The target is a pentapeptide repeat-containing protein from Lactococcus.

Target sequence: MIKLPNIVIENSNLSFMDMENIVFTNAQLNNTGFQASTLAGAHFLLANLNGADFGGADLTKANLAGAKLINADLTGADLTGANLFGADLFGAHLIGADLTDAKLTDAVFTDSILKGTILDGTDLTKNL

Starting minibinder sequence: DDEELLKKLNKILEKLKGNKDKNEYQQFIKLLFEQHGKAGEEQFKVRKEAKKGGTEEAEKKLKRIKKKKKNLKEYLEKVAELLEKLQ

The two are predicted to dock like this:
Amino acid sequence: MIKLPNIVIENSNLSFMDMENIVFTNAQLNNTGFQASTLAGAHFLLANLNGADFGGADLTKANLAGAKLINADLTGADLTGANLFGADLFGAHLIGADLTDAKLTDAVFTDSILKGTILDGTDLTKNL
Amino acid sequence: DDEELLKKLNKILEKLKGNKDKNEYQQFIKLLFEQHGKAGEEQFKVRKEAKKGGTEEAEKKLKRIKKKKKNLKEYLEKVAELLEKLQ
Repeated sequence: MIKLPNIVIENSNLSFMDMENIVFTNAQLNNTGFQASTLAGAHFLLANLNGADFGGADLTKANLAGAKLINADLTGADLTGANLFGADLFGAHLIGADLTDAKLTDAVFTDSILKGTILDGTDLTKNL
Repeated sequence: DDEELLKKLNKILEKLKGNKDKNEYQQFIKLLFEQHGKAGEEQFKVRKEAKKGGTEEAEKKLKRIKKKKKNLKEYLEKVAELLEKLQ
């Protein structure tokens, strides 16, 4: 498939992509737009996605382990079954995002916005 | 013109073969993503207009745009393979 580990693509428009299973492991993708992209199963392991815009994106079963998502916009994104282990979501916007069955262990949600976020089957469901 | 775009992309791809500068590959990848994103924005706008009153012209535009996005993805796959082999 498309494998772009360690690639540097900052401040770019990657919206409306049909890029299932794309590999962005350890990539620099800060402030990049992914609005409405099909990124199911994409590999973002340890990627820098700070300030990225995933509004309405399909990130089902994506690997976001250890990704930096500080101030990222995930409004309305589908993160069903995604791996967010150890991800840094400080200040992220998750309004209306679907995190059903996502792995959230050690993820940081400080100052994030979770209004309308679906958290079924996650560590966070007990207190919501 | 999609045919003219493909000719330009092939020319750039041929120039990249044998190039050892990873930045040239990265710039072409950025170009391909930008072209794909522009096509996606056009696709979204056409779909929005078609919902208000679908037309045969709108459907033809969507088919052309879908083919363009598929072609751009194929170039991305090729360039990514070349970049991976470059180290």

All structures and binding outcomes here are computed predictions, with no affinity measurements behind them.

## Design 1: positions 26 and 33

Swapping Q to A at position 26 and F to W at position 33, both in binder helix 2, is predicted to diminish binding sharply. In the starting design, which serves as the reference, Q26 hydrogen bonds to the backbone of target V8, and F33 fills a hydrophobic patch of target L4, I9, L14, M17, M19, I22 and F24. The variant cannot be placed reliably. Alanine cannot make that bond and tryptophan may be too large, but the effects are not separated.

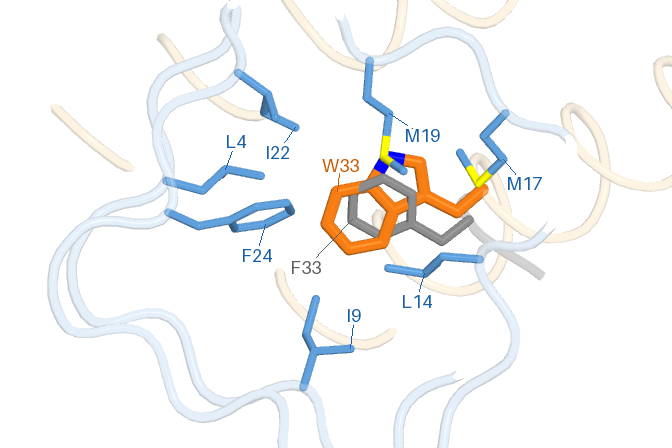
F to W at binder position 33 near target L4, I9, L14 and M17, with the old side chain gray, the new one orange and target residues blue. Dashes in these pictures mark polar contacts in a single prediction; the text follows the consensus of the predictions, so the two can differ.

## Design 2: positions 29 and 40

I to V at position 29 and G to E at position 40, both in helix 2, are predicted to diminish binding. V29 keeps target L4 and adds I7, while E40 leans against target F16. Salt bridges form elsewhere, but binder F33, H36 and E41 lose target F24, M19 and F16, respectively. Those nonpolar losses may outweigh the gains.

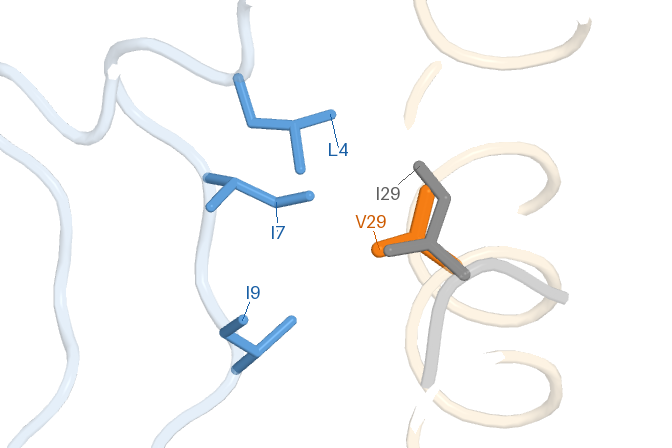
I to V at binder position 29, with target L4, I7 and I9.

## Design 3: positions 37 and 44

With G to L at position 37 and F to K at position 44 in helix 2, predicted binding diminishes. L37 meets target N13 and S15, polar partners ill suited to leucine. K44 only grazes target F16, which F44 covered. Binder E41 also loses F16, and F33 loses target F24, suggesting a less snug fit.

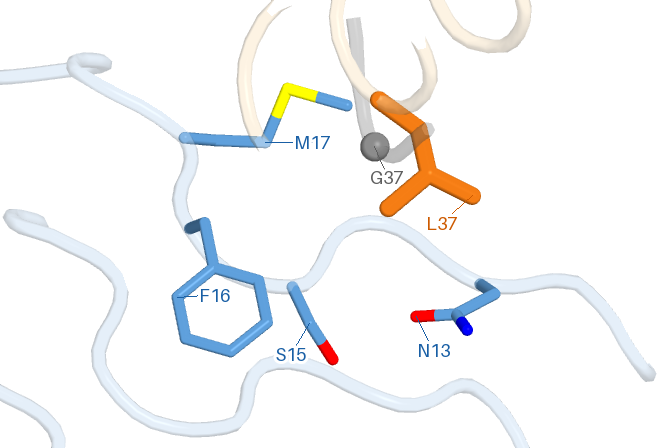
G to L at binder position 37, with target N13, S15, F16 and M17.

## Design 4: positions 26, 33 and 73

This design swaps Q to E at position 26, F to M at position 33 and, in helix 3, K to M at position 73. Predicted binding is essentially unchanged, so the reference stays. E26 preserves the bond to the target V8 backbone. M33 retains target I9, L14, M17 and F24, a reduced share of the patch, and M73 keeps target I2 but gives up D18 and M19. Flexible, nonpolar methionine seems a workable substitute in this combination.

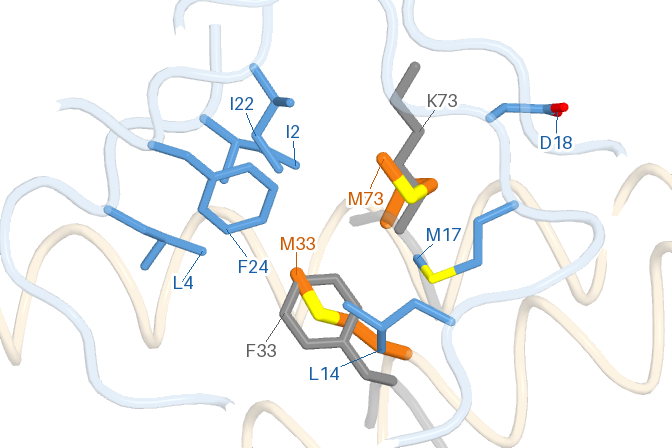
F to M at binder position 33 and K to M at position 73, with target I2, L14, M17, D18 and F24.

## Design 5: positions 33 and 44

F to P at position 33 together with F to Q at position 44 is predicted to diminish binding. Q44 still rests against target F16, but P33 retains only L14 of the target's hydrophobic patch. Proline is small and tends to distort helices, making it the likelier cause.

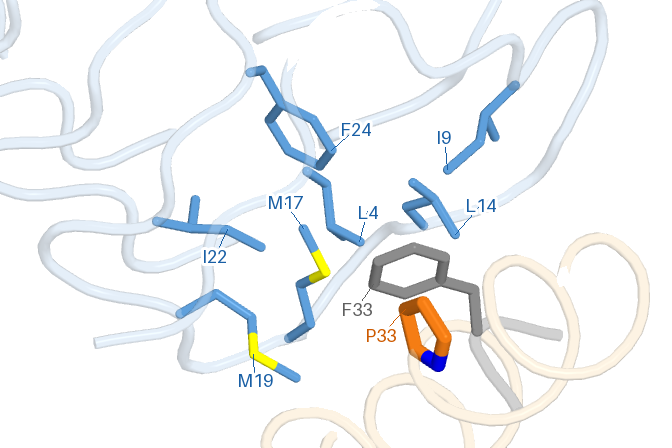
F to P at binder position 33, with target L4, I9, L14, M17 and F24.

## Design 6: positions 34, 40 and 80

The swaps are E to S at position 34, G to Y at position 40 and A to N at position 80, and they are predicted to diminish binding greatly. In the reference, helix 2 residues E34 and G40 skim target N13 and F16, while A80 in helix 3 sits against target L4. No dependable complex emerges for the variant. Crowding by tyrosine, or a polar amide beside leucine, could be responsible.

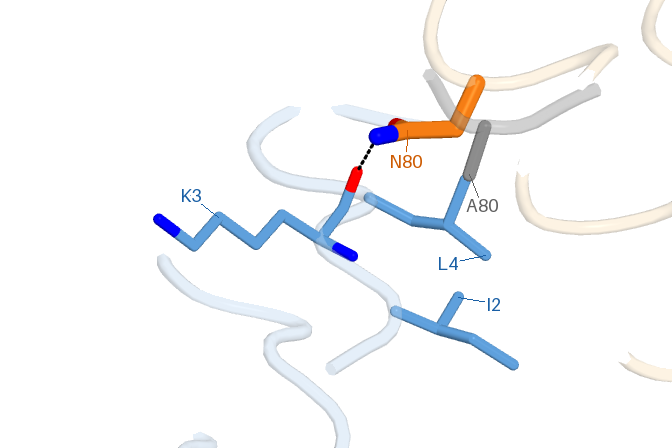
A to N at binder position 80, with target I2, K3 and L4.

## Design 7: positions 44 and 84

F to K at position 44 and, in helix 3, E to Q at position 84 are predicted to boost binding, and this design becomes the reference. K44 lies against target F16 as phenylalanine did, plausibly through its aliphatic stem. Q84 brushes target K3, as E84 did, and also P5. These contacts do little to explain the gain. Since K44 also appears in design 3, its effect seems to depend on the accompanying swap.

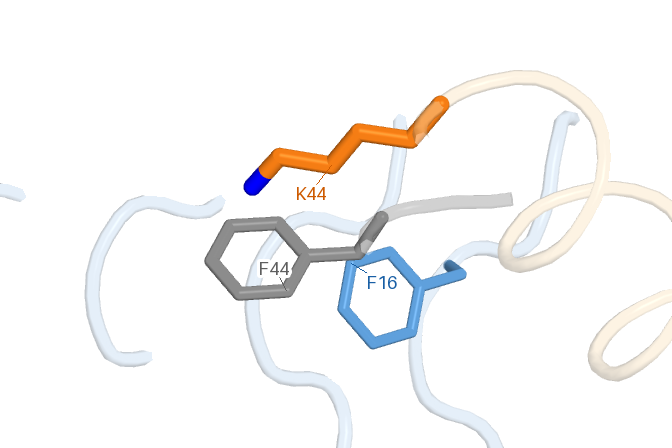
F to K at binder position 44, with target F16.

## Design 8: positions 26 and 41

Pairing Q to E at position 26 with E to F at position 41 in helix 2 is predicted to boost binding further. Both swaps enter the reference. E26 keeps the hydrogen bond to the target V8 backbone and fits against both I7 and V8, while binder K22 gains a bond to the backbone of target N6. F41 replaces a charged neighbor of target F16 with an aromatic one, probably a better match, though neither swap is tested alone.

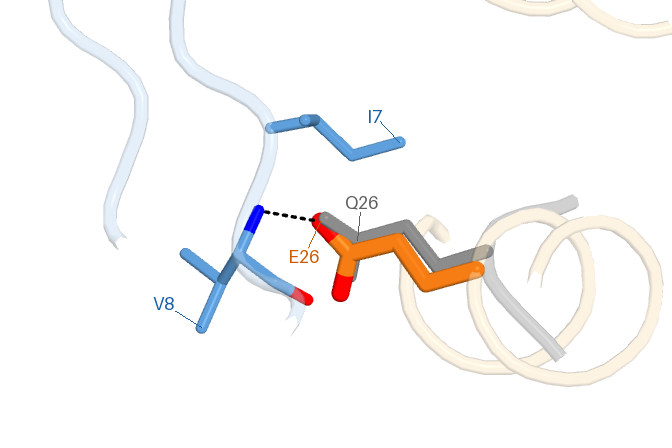
Q to E at binder position 26, with target I7 and V8.

## Design 9: positions 36, 37 and 83

Swapping H to N at position 36, G to S at position 37 and L to F at position 83 leaves predicted binding about level, and the reference stands. In helix 2, S37 adds hydrogen bonds to target N13 and the S15 backbone, but N36 keeps only M17 of the target's M17–M19 stretch. F83 in helix 3 settles against target I7, while binder K73 and L76 lose target M19. Gains and losses may cancel.

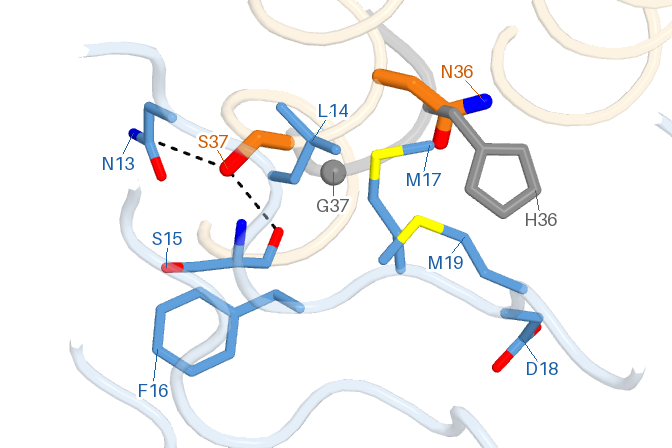
G to S at binder position 37 and H to N at position 36, with target N13, S15, M17, D18 and M19.

## Design 10: positions 30, 69 and 83

K to E at position 30, K to V at position 69 and L to F at position 83 are predicted to diminish binding steeply. E30 in helix 2 still touches target I9 but brings negative charge near target E10. V69 in helix 3 drops lysine's light contact with target D18, and binder K22 loses target N6. F83 meets target I7 as in design 9, so removing lysines near acidic target residues is the more plausible cause.

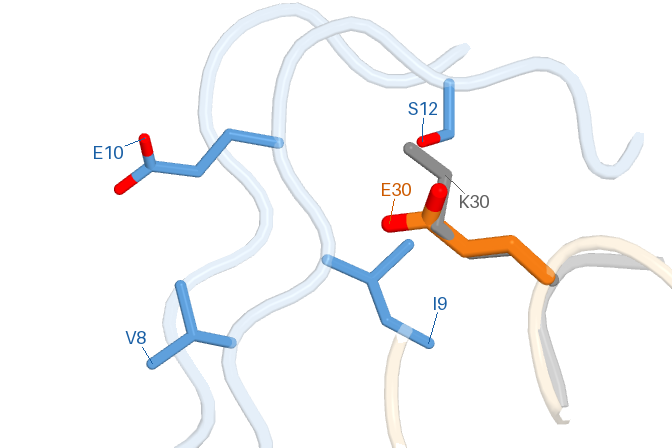
K to E at binder position 30, with target V8, I9, E10 and S12.

## Design 11: positions 30 and 44

K to R at position 30 and K to H at position 44 make no clear difference to predicted binding, and neither is kept. R30 retains target I9 and adds hydrogen bonds to target S12 and the backbones of V8 and E10. H44 sits closer against target F16 than K44 does in the reference. The added contacts do not translate into a modelled gain.

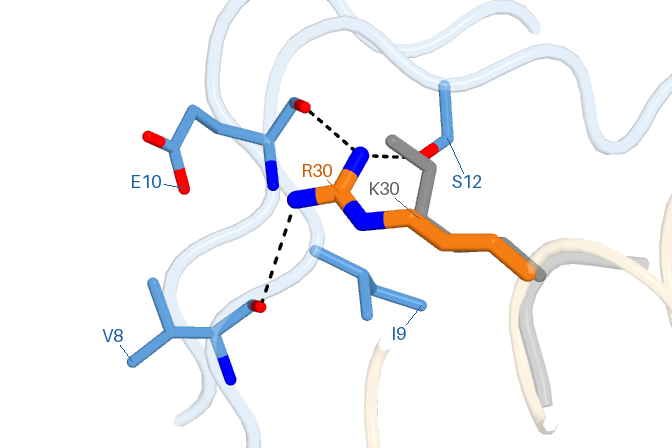
K to R at binder position 30, with target V8, I9, E10 and S12.

## Design 12: positions 18 and 69

A large drop in binding is predicted for G to T at position 18, in a binder loop, with K to Q at position 69. Neither new residue holds a contact with the target. As in design 10, position 69 loses its charge near target D18, and binder K22 loses its bond to target N6. Threonine might also strain the loop, but the contacts hardly account for so large an effect.

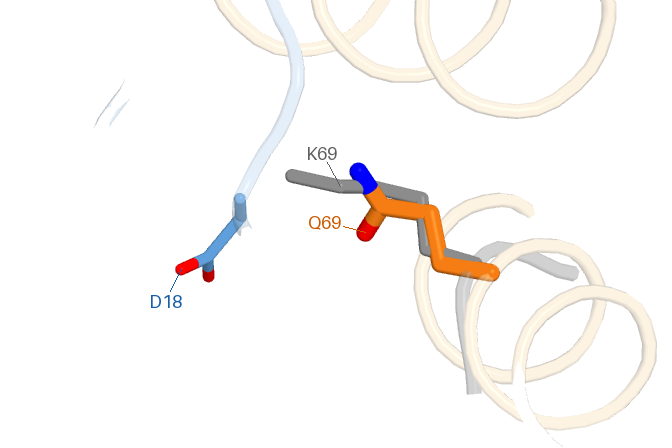
K to Q at binder position 69, with target D18.

## Design 13: positions 37 and 84

G to M at position 37 and Q to A at position 84 are predicted to diminish binding. M37 presses on target S15, where glycine lightly approached S15 through M17, and A84 loses the faint contacts with target K3 and P5. Like leucine, methionine may be too bulky and nonpolar for position 37, although the swap at position 84 could contribute.

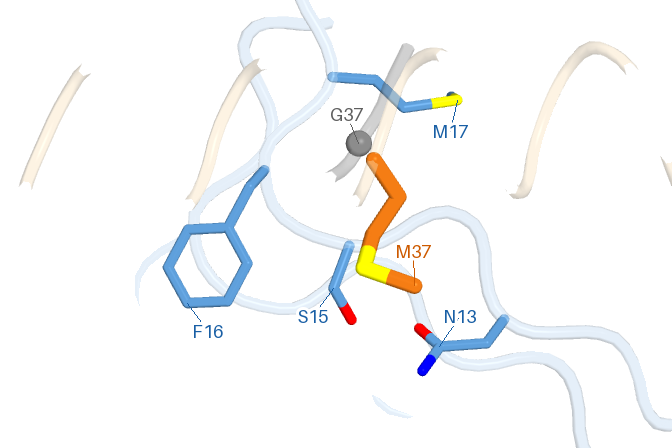
G to M at binder position 37, with target N13, S15, F16 and M17.

## Design 14: positions 30, 37 and 44

Combining K to R at position 30, G to S at position 37 and K to F at position 44 is predicted to boost binding, giving a new reference. R30 repeats the hydrogen bonds of design 11 and adds a salt bridge to target E10. S37 bonds to the side chain and backbone of target S15, and the restored F44 joins binder F41 against target F16. R30 and S37 each appeared earlier without a net gain, so the credit belongs to the combination.

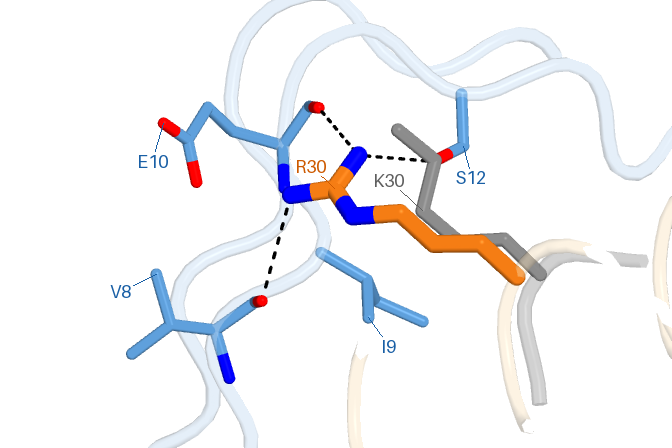
K to R at binder position 30, with target V8, I9, E10 and S12.

## Design 15: positions 26 and 40

E to L at position 26 and G to R at position 40 are predicted to diminish binding severely. Leucine cannot reproduce the bond from E26 to the target V8 backbone and only skims V8 and I9. R40 gains a salt bridge to target D18 and a hydrogen bond to T38, but binder R30 loses its polar links to target V8 and E10. The new bonds apparently cannot offset those losses.

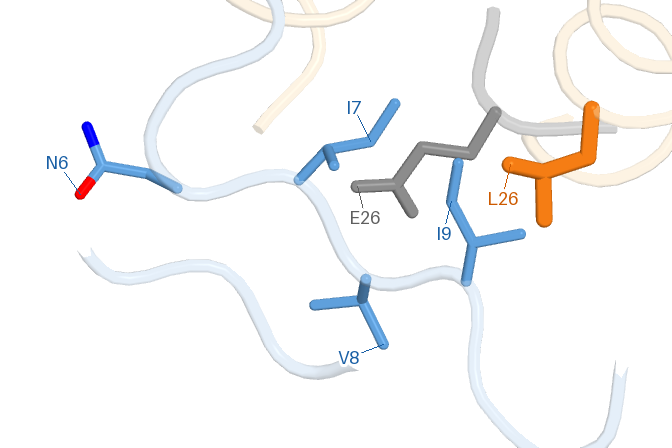
E to L at binder position 26, with target N6, I7, V8 and I9.

## Design 16: positions 33 and 44

Predicted binding diminishes sharply with F to Y at position 33 and F to A at position 44, and no trustworthy bound arrangement is found. Tyrosine would push a hydroxyl into the target's hydrophobic patch, and alanine would remove a ring from beside target F16. Either could contribute.

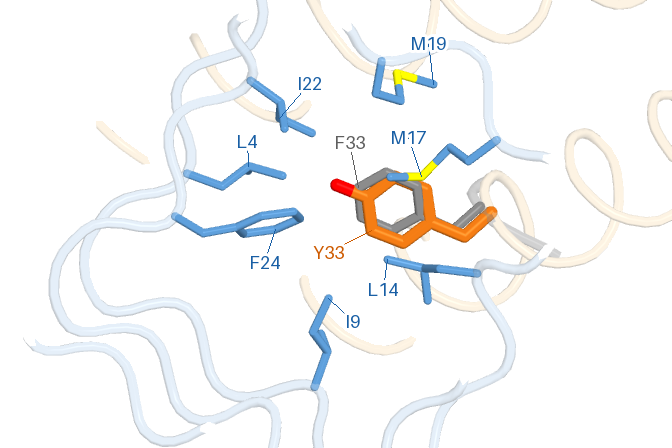
F to Y at binder position 33, with target L4, I9, L14, M17 and F24.

## What the predictions favor

Design 14 is the best overall, with a confidently modelled interface and predicted binding far above the start. It carries E26, R30, S37, F41 and Q84, with F44 back in place.

Final sequence: DDEELLKKLNKILEKLKGNKDKNEYEQFIRLLFEQHSKAGFEQFKVRKEAKKGGTEEAEKKLKRIKKKKKNLKEYLEKVAELLQKLQ

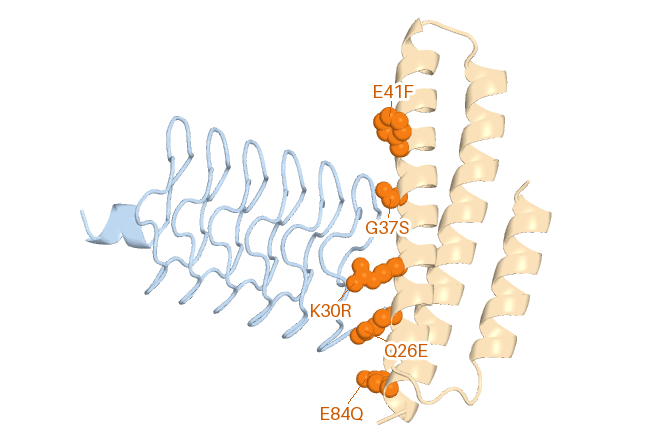
The final complex, with the target pale blue, the binder pale orange and side chains that differ from the start as orange spheres.

The predictions favor a hydrophobic core contact with the target's loops, bordered by hydrogen bonds. Binder F33 fills the central patch, with methionine a possible substitute. Binder I29 and A80 meet target L4, while H36, K73 and L76 cover target M19. Aromatic rings at binder positions 41 and 44 suit target F16, though position 44 also accommodates lysine or histidine.

At the edges, the favored binder residues are E or Q at position 26 for the target V8 backbone, R at position 30 for target E10 and S12, and a small, polar S at position 37 for target S15.

Predicted binding falls in designs with W, Y or P at binder position 33, A or L at 26, E at 30, L or M at 37, or any tested replacement of G40 or K69. Every design carries several swaps, so these cautions are inferences from combinations.